Q: The target is a nitroreductase family deazaflavin-dependent oxidoreductase from Streptomycetaceae: MPKAPNPERKYRTVTAFQRRLNAVVRRLPGQTLLETTGRVSGLPRRTPVGGRREGDSFWLVSEFGERSQYIRNIRADPRVRVRIRGRWHPGTAHLLPDDDPLARLRRLPRLNSVAVRAMGVGTGLLTVRVELEGQSRRS

The starting binder is an antibody Fv: VH: EVQLQESGPGLVKPSETLSLTCTVSGDSISNSLWNWIRQPPGRALEWMGYINSEGYTTYSLSLRSRITISRDTSKNQYSLRLSSVTAADTAMYYCALTPLLSFKSIYWGQGTTVTVSS VL: DIVLTQSPSSLSASVGDRVTITCRASESDSDSGFSWHHWFQQKPGKAPKLLIYLISKLASGVPSRFSGSGSGTDFTLTISSLQPEDFATYYCQQTRGPLTTFGQGTKLEIK

Predicted starting complex, target first:
């Protein structure tokens, strides 16, 4: 019988790997970056993220949810910027614990959603919507 | 709506600690950055620091060795302590809230003057 | 530390004039997406009021005669047609955690 994965060991192993990968991926010119304010330092922190812009919103699923440093930063200050195809867009991040993150992942780019599912299953996925500044208003 | 009021002694002796409290009334203040900003007479505004909704503080580099900002969410209050004051700390002191869910607004107190003098 | 230098330090103008105030940062972030630039108005005896956030966006309730622009180290505030209520001191601000600073101010007086 295959044993169930140890969630804490998986989290530690995947997080260590992700930190090494993020150092390289952050330099790629087409990579989407999420900039949050460090909740301790007050300085900008930039994290590669997968996701998709839909209208005035940018959608992503955090693979580690509340354990993720950028989610903790958003909770302290939800004002963020997202770099989409080389352009920075300021916005407000909304944490959506009531959204179904697996359903959300099916609507995101396949490579990113497969990577998030492989890394995040059993660790508490969390949907994030960034409301981009400049959204049209309707009366 | 949201109202802020600074309170505390208007006169502080040199080398002592300046201590102010900001009382916040009205809606939806827990999701804000809670700032202190000062303005010496006839001079520019100086941002001093803030405390965020998680209790983390960020202080200006020039003041970080002397400043403490803390809050009491049960009373909708936050405070400023500035140690070892000199005449250069004489200023109008403002509290200000920066709402975290909007870029468009900042709420300011009316300000209170603190004079550092023997 | 980042120093914000405003120019001019003061000016006189008449109702109806177009006015431009500049703000220059002593350094630019090597990644320009990192700094946040704002403008404030302050009338004598009053707390400052946010006018422009994120370089060019109007704060709540601010009339459209105010506009902001800039990039890198150079930012401007423009008032297209001065009104009597616009005579005040104007401050630029750059927010960057512990490096958050205000400019020295520009006093706009009636001629």
């Amino acid at each position: 019988m295959p044993k169930a994965p140890n969630p804490e060991r998986k989290y530690r192993t995947v997080t260590a790997f992700q930190r090494r990968l993020n150092a390289v991926v952050r330099r790629l010119p087409g990579q989407t970056l999420l900039e949050t304010t460090g909740r301790v330092s007050g300085l900008p922190r930039r994290t590669p993220v997968g996701g998709r812009r839909e209208g005035d919103s940018f959608w992503l699923v955090s693979e580690f949810g509340e354990r993720s440093q950028y989610i903790r930063n958003i909770r302290a200050d939800p004002r963020v910027r997202v770099r989409i195809r080389g352009r920075w867009h300021p916005g407000t991040a909304h944490l959506l614990p009531d959204d179904d993150p697996l359903a959300r992942l099916r609507r995101l780019p396949r490579l990113n959603s497969v990577a998030v599912r492989a890394m995040g299953v059993g660790t508490g996925l969390l949907t994030v919507r960034v409301e981009l500044e400049g959204q049209s208003r309707r009366s | 709506e949201v109202q802020l009021q600074e309170s505390g002694p208007g006169l502080v002796k040199p080398s002592e600690t300046l201590s102010l409290t900001c009382t916040v009334s009205g809606d939806s203040i827990s999701n804000s950055l809670w700032n202190w900003i000062r303005q010496p007479p006839g001079r520019a505004l100086e941002w001093m620091g803030y405390i965020n909704s998680e209790g983390y503080t960020t202080y200006s580099l020039s003041l970080r060795s002397r400043i403490t900002i803390s809050r009491d969410t049960s009373k909708n209050q936050y405070s400023l302590r500035l140690s070892s004051v000199t005449a250069a700390d004489t200023a109008m002191y403002y509290c200000a809230l920066t709402p975290l869910l909007s870029f468009k607004s900042i709420y300011w107190g009316q300000g209170t003057t603190v004079t550092v003098s023997s | 530390d980042i120093v914000l230098t405003q120019s001019p330090s003061s000016l006189s103008a008449s109702v109806g004039d177009r006015v431009t105030i500049t703000c220059r940062a002593s350094e630019s972030d090597s990644d320009s997406g990192f700094s946040w630039h704002h403008w404030f108005q302050q009338k004598p005896g009053k707390a400052p009021k946010l006018l422009i956030y994120l370089i060019s966006k109007l704060a709540s309730g601010v009339p459209s005669r105010f506009s902001g622009s800039g990039s890198g180290t150079d930012f401007t505030l423009t008032i297209s047609s001065l009104q009597p209520e616009d005579f005040a001191t104007y401050y630029c601000q750059q927010t960057r955690g512990p490096l958050t600073t205000f400019g020295q101010g520009t006093k706009l007086e009636i001629k």

Where does it sit?

A: On an arginine-rich face of strands and loops, including target Arg39, Arg46, Pro78 to Arg81, Pro90 and Glu133. Numbering is sequential along each chain; binder residues are marked VH or VL, and their partners belong to the target. All structures and binding changes here are computed, not confirmed by measurement. Each trial is compared with the template, the best design so far.

Q: VL Gly33, in CDR-L1, grazes Arg46, Arg81 and Trp88. Does p.Gly33Phe enhance binding?

A: No, predicted binding drops sharply, and no reliable pose emerges. A ring may not fit here, or the loop may need glycine's flexibility.

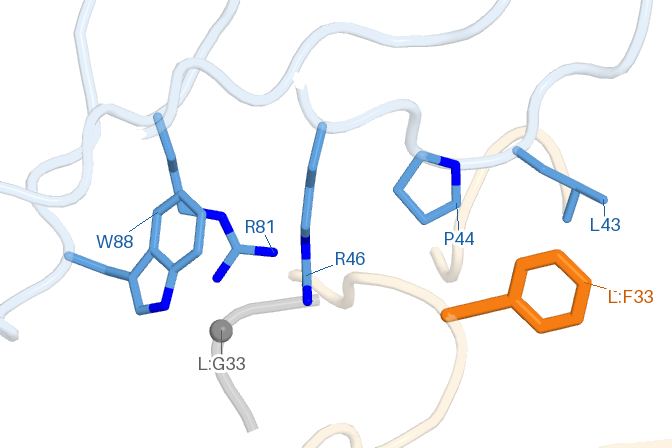
VL p.Gly33Phe near target Arg46, Arg81 and Trp88, with the old side chain gray, the new one orange and target residues blue. Each close-up shows one of several predicted models, with close polar atoms joined by dashes; the discussion ignores those that don't recur across predictions.

Q: VH Phe103 rests against Arg79, Gly91 and Glu133. VL Gly33 is as before, and VL Phe34 hydrogen-bonds to Arg81 through its backbone. Is the interaction likely to be reinforced by VH p.Phe103Lys with VL p.Gly33Leu and p.Phe34Met?

A: No, likely badly undermined, with no dependable pose. Lysine beside Arg79 may be repelled, but the glycine is also lost again, so the cause is unclear.

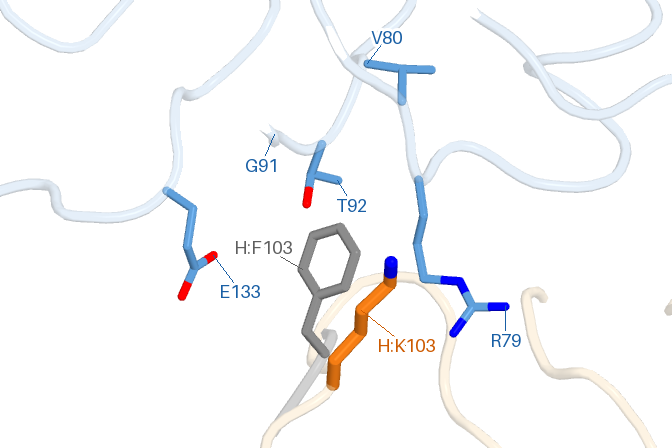
VH p.Phe103Lys near target Arg79, Gly91 and Glu133.

Q: In VH, Leu33 brushes Asp77 and Arg79, Tyr56 lies against Arg39, Thr58 skims Gly42, and Leu100 sits on Pro78. Give me a call on p.Leu33Tyr, p.Tyr56Glu, p.Thr58Gln and p.Leu100Tyr together: keep, cut, or indifferent?

A: Cut; predicted binding is far worse and the placement uncertain. The new rings might crowd the stretch around Pro78, though no mutation is tested alone.

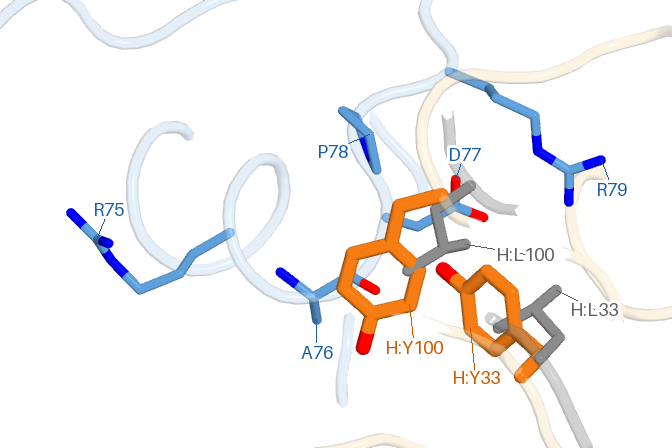
VH p.Leu100Tyr and p.Leu33Tyr near target Asp77, Pro78 and Arg79.

Q: VL Trp36 covers Val80, Arg81 and Pro90, VL Pro98 just reaches Ser41, and VH Phe103 and VL Phe34 keep their contacts. Does VH p.Phe103Gln with VL p.Phe34Glu, p.Trp36Asp and p.Pro98Tyr reduce binding?

A: Yes, predicted binding falls steeply, without a credible pose. Acids might seem suited to an arginine-rich face, but they probably cannot replace the packing of aromatic rings.

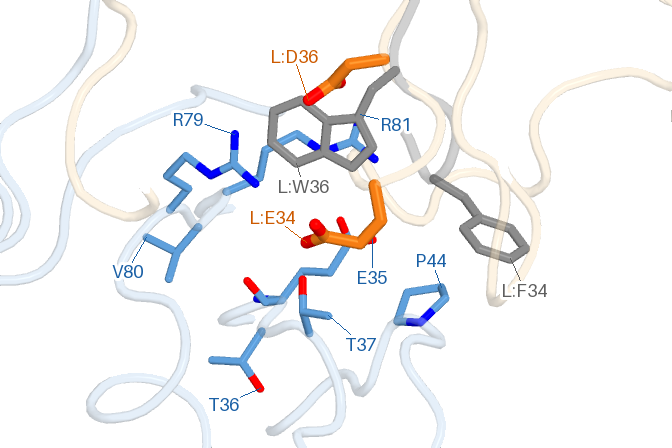
VL p.Phe34Glu and p.Trp36Asp near target Arg79, Val80 and Arg81.

Q: VL Ser32 lightly touches Arg81. Would p.Ser32Thr strengthen the grip?

A: No, predicted binding stays roughly where it was, so the template stands. Threonine only brushes Glu35 and Arg46. Elsewhere, VH Ser53 gains a hydrogen bond to the Ala76 backbone while VL Trp36 leaves Pro90, changes that may offset each other.

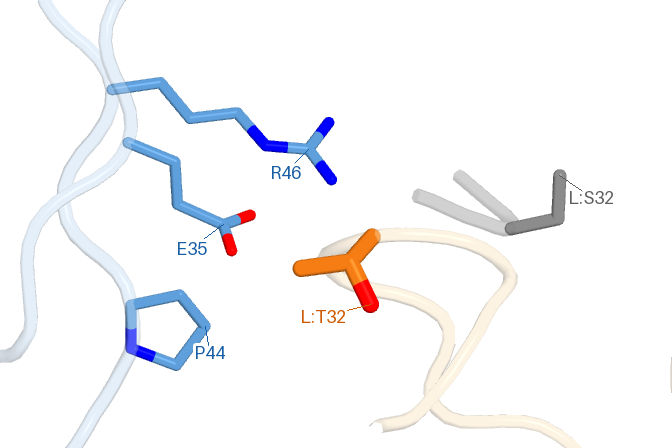
VL p.Ser32Thr near target Glu35, Pro44 and Arg46.

Q: VL Ser35 has no lasting contact. Can p.Ser35Asp out-bind the template?

A: Yes, it is predicted to, and it becomes the template. The aspartate nestles against Arg81 and forms a salt bridge with it. That charge pairing, gained from an idle position, apparently outweighs VL Trp36 slipping off Pro90.

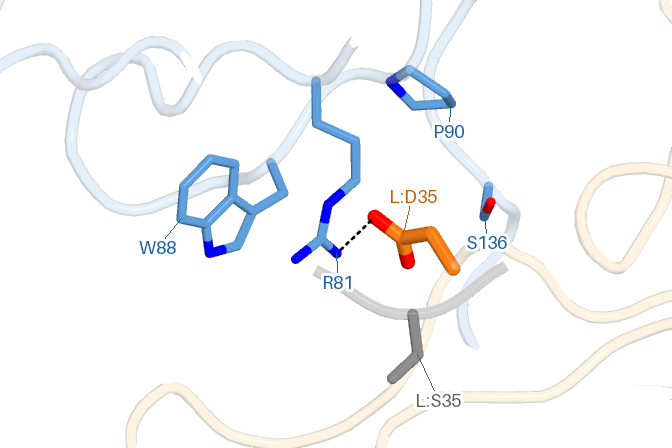
VL p.Ser35Asp near target Arg81, Trp88 and Pro90.

Q: In this template, VH Leu33 grazes Asp77 and Arg79, VH Glu54 rests on Ala76, VL Pro98 lies against Gly42 and Leu43, and VL Leu99 holds nothing steadily. Does combining VH p.Leu33Gln and p.Glu54Leu with VL p.Pro98Thr and p.Leu99Tyr enhance binding?

A: Yes, predicted binding improves, and all four carry forward. VH Gln33 hydrogen-bonds to Asp77, Arg79 and the Ala76 backbone, while VH Leu54 gives Ala76 a nonpolar neighbor. VL Thr98 hydrogen-bonds to the Gly42 backbone, including through its own main chain, where proline has no amide hydrogen to offer. VL Tyr99 bonds to the Ser41 backbone and covers Gly42 and Leu43. Satisfying exposed polar groups probably helps, though the credit cannot be divided.

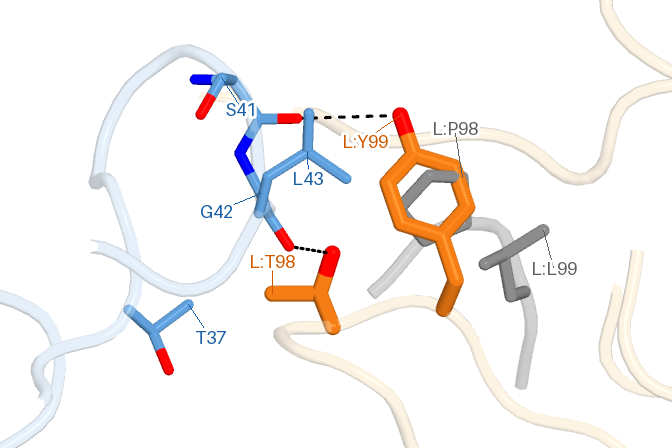
VL p.Pro98Thr and p.Leu99Tyr near target Ser41, Gly42 and Leu43.

Q: VH Ser102 skims Arg79, VH Phe103 still meets Arg79, Gly91 and Glu133, and VL Thr98 holds Gly42. Is the interaction likely to be reinforced by VH p.Ser102Phe and p.Phe103Gln with VL p.Thr98Gln?

A: No, likely severely undermined, and the pose is unresolved. Shifting the ring along CDR-H3 may spoil its fit, and glutamine may not suit the spot beside Gly42.

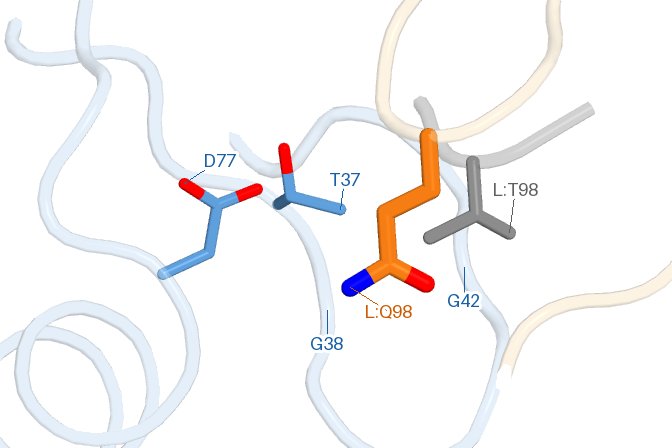
VL p.Thr98Gln near target Thr37, Gly38 and Gly42.

Q: VH Thr98 barely reaches Arg79. VL Ser32 now leans on and hydrogen-bonds to Trp88, and VL Ser56 bonds to the Arg137 backbone. Keep, cut, or indifferent on VH p.Thr98Lys with VL p.Ser32Gly and p.Ser56Gly?

A: Keep; predicted binding improves, making this the template. Yet the lysine only grazes Arg79 and neither glycine has a stable partner. The contacts do not explain the gain.

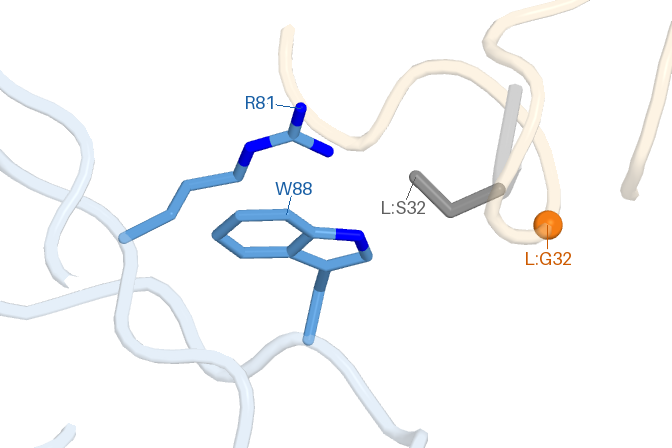
VL p.Ser32Gly near target Arg81 and Trp88.

Q: VH Tyr56 lies against Arg39 and Val40, VH Ser102 brushes Arg79, and VL Tyr99 engages Ser41, Gly42 and Leu43. Does VH p.Tyr56Trp and p.Ser102Tyr with VL p.Tyr99Val reduce binding?

A: Yes, heavily in the prediction, leaving no trustworthy pose. Valine lacks tyrosine's reach and hydroxyl, and a ring at VH 102 again accompanies a loss, but either explanation is tentative.

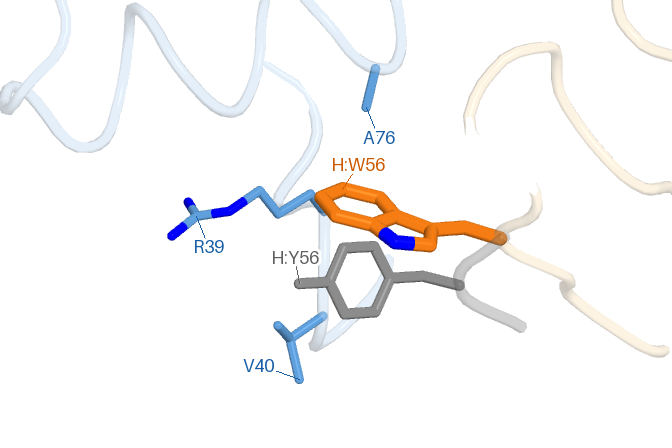
VH p.Tyr56Trp near target Arg39, Val40 and Ala76.

Q: VL Trp36 now spans Arg79, Val80, Arg81 and Pro90. Would p.Trp36Glu strengthen the grip?

A: No, the predicted grip is far weaker. Glutamate finds no steady partner despite the nearby arginines, and VH Asn52 and Ser53 lose hydrogen bonds to the backbones of Arg39 and Ala76. The broad indole ring probably seats the whole Fv in a way that charge cannot.

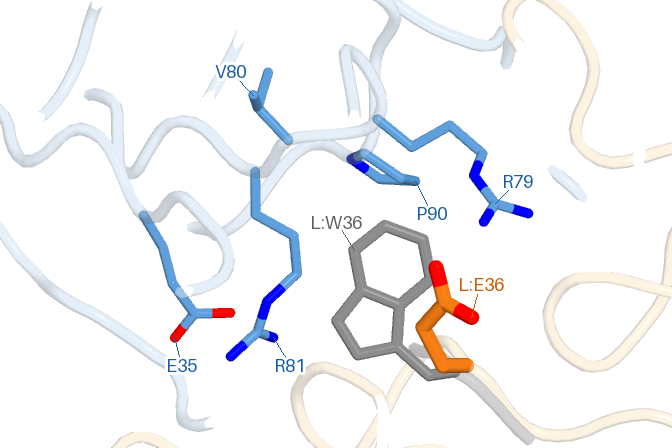
VL p.Trp36Glu near target Arg79, Val80, Arg81 and Pro90.

Q: VL Asp31 forms salt bridges with Arg46 and Arg83, while VH Phe103 and VL Tyr99 sit as before. Can VH p.Phe103Trp with VL p.Asp31Asn and p.Tyr99Leu out-bind the template?

A: No, it is predicted to fall short. Tryptophan keeps phenylalanine's partners, adds Pro90 and hydrogen-bonds to Thr92, but asparagine merely brushes Arg46 and leucine loses touch. Other VH contacts rearrange, with new ones at Arg75, Ala76 and Pro78, while Gln33, Asn52 and Ser53 give up existing hydrogen bonds. The lost salt bridges and tyrosine plausibly outweigh the additions.

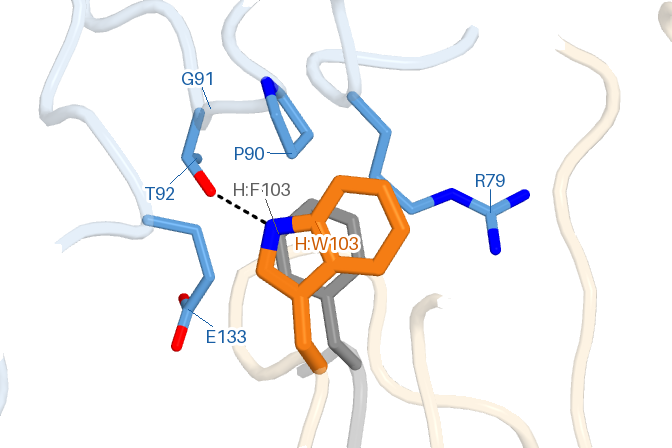
VH p.Phe103Trp near target Arg79, Pro90, Thr92 and Glu133.

Q: VH Pro99 grazes Arg79. VL Asp29 pairs with Arg46 and Arg81, close to the like-charged Glu35; VL Ile55 skims Ser136; and VL Thr98 holds Gly42. Does VH p.Pro99Arg with VL p.Asp29Glu, p.Ile55Trp and p.Thr98Ile enhance binding?

A: No, predicted binding is greatly reduced, with no convincing placement. Arginine adds positive charge near Arg79 and isoleucine removes a hydroxyl beside Gly42; either could contribute.

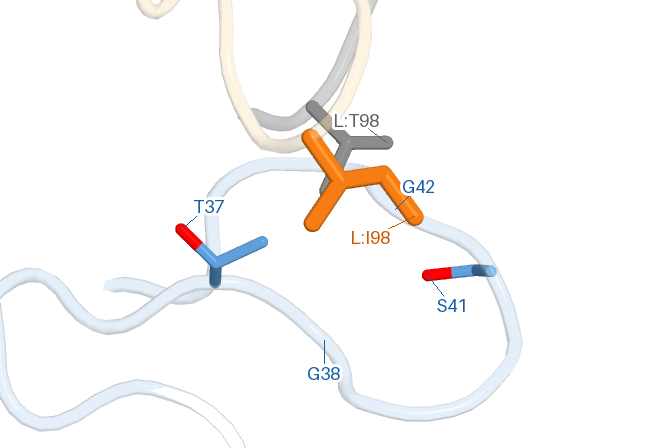
VL p.Thr98Ile near target Thr37, Ser41 and Gly42.

Q: VH Gln33 hydrogen-bonds to Asp77 and Arg79, VH Leu101 rests on Pro78, VL Trp36 covers its usual patch, and VL Gly97 lightly touches Thr37 and Gly42 to Pro44. Is the interaction likely to be reinforced by VH p.Gln33Arg and p.Leu101Asn with VL p.Trp36Gln and p.Gly97Thr?

A: No, likely much undermined, again without a reliable pose. Losing the tryptophan may be enough, judging by the glutamate variant, though the other mutations could also hurt.

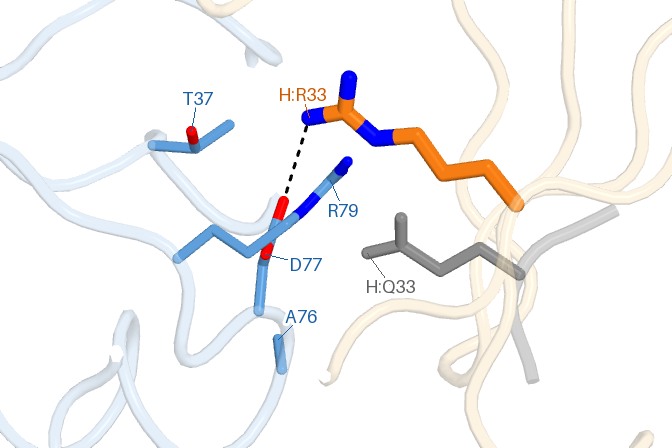
VH p.Gln33Arg near target Ala76, Asp77 and Arg79.

Q: Which design is best overall?

A: The one carrying VH p.Leu33Gln, p.Glu54Leu and p.Thr98Lys with VL p.Ser32Gly, p.Ser35Asp, p.Ser56Gly, p.Pro98Thr and p.Leu99Tyr. It is predicted to bind far better than the start, with moderate confidence in its interface.

Its sequence is: VH: EVQLQESGPGLVKPSETLSLTCTVSGDSISNSQWNWIRQPPGRALEWMGYINSLGYTTYSLSLRSRITISRDTSKNQYSLRLSSVTAADTAMYYCALKPLLSFKSIYWGQGTTVTVSS VL: DIVLTQSPSSLSASVGDRVTITCRASESDSDGGFDWHHWFQQKPGKAPKLLIYLIGKLASGVPSRFSGSGSGTDFTLTISSLQPEDFATYYCQQTRGTYTTFGQGTKLEIK

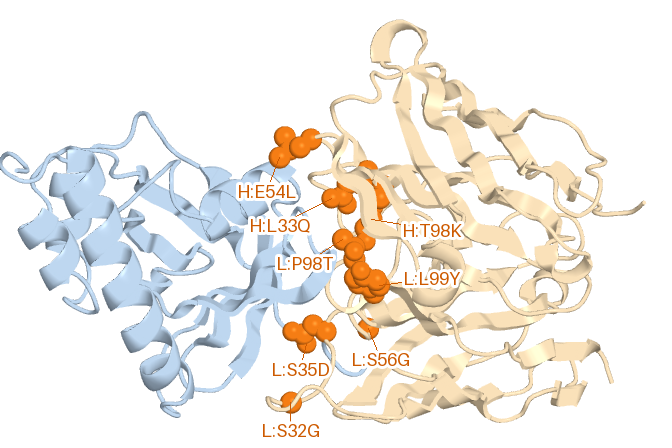
The final complex, with the target pale blue, the binder pale orange and side chains that differ from the start as orange spheres.

Q: What does this target want from a binder?

A: The predictions favor aspartates at VL 29, 31 and 35, facing target Arg46, Arg81 and Arg83, beside a tryptophan at VL 36 covering Arg79 to Arg81 and Pro90. Single mutations support VL Asp35 and Trp36 most directly.

On grouped evidence, they also favor an aromatic at VH 103, nonpolar packing on Pro78 from VH Leu100 and Leu101, and VH Leu54 and Tyr56 near Arg39. Hydrogen-bonding side chains suit VH 33, with glutamine facing Asp77 and Arg79, and VL 98 and 99, with threonine and tyrosine along Ser41 to Leu43.

They disfavor bulk at VL Gly33, possibly rings at VH 102, and trading a well-packed aromatic for a charge, even among so many arginines.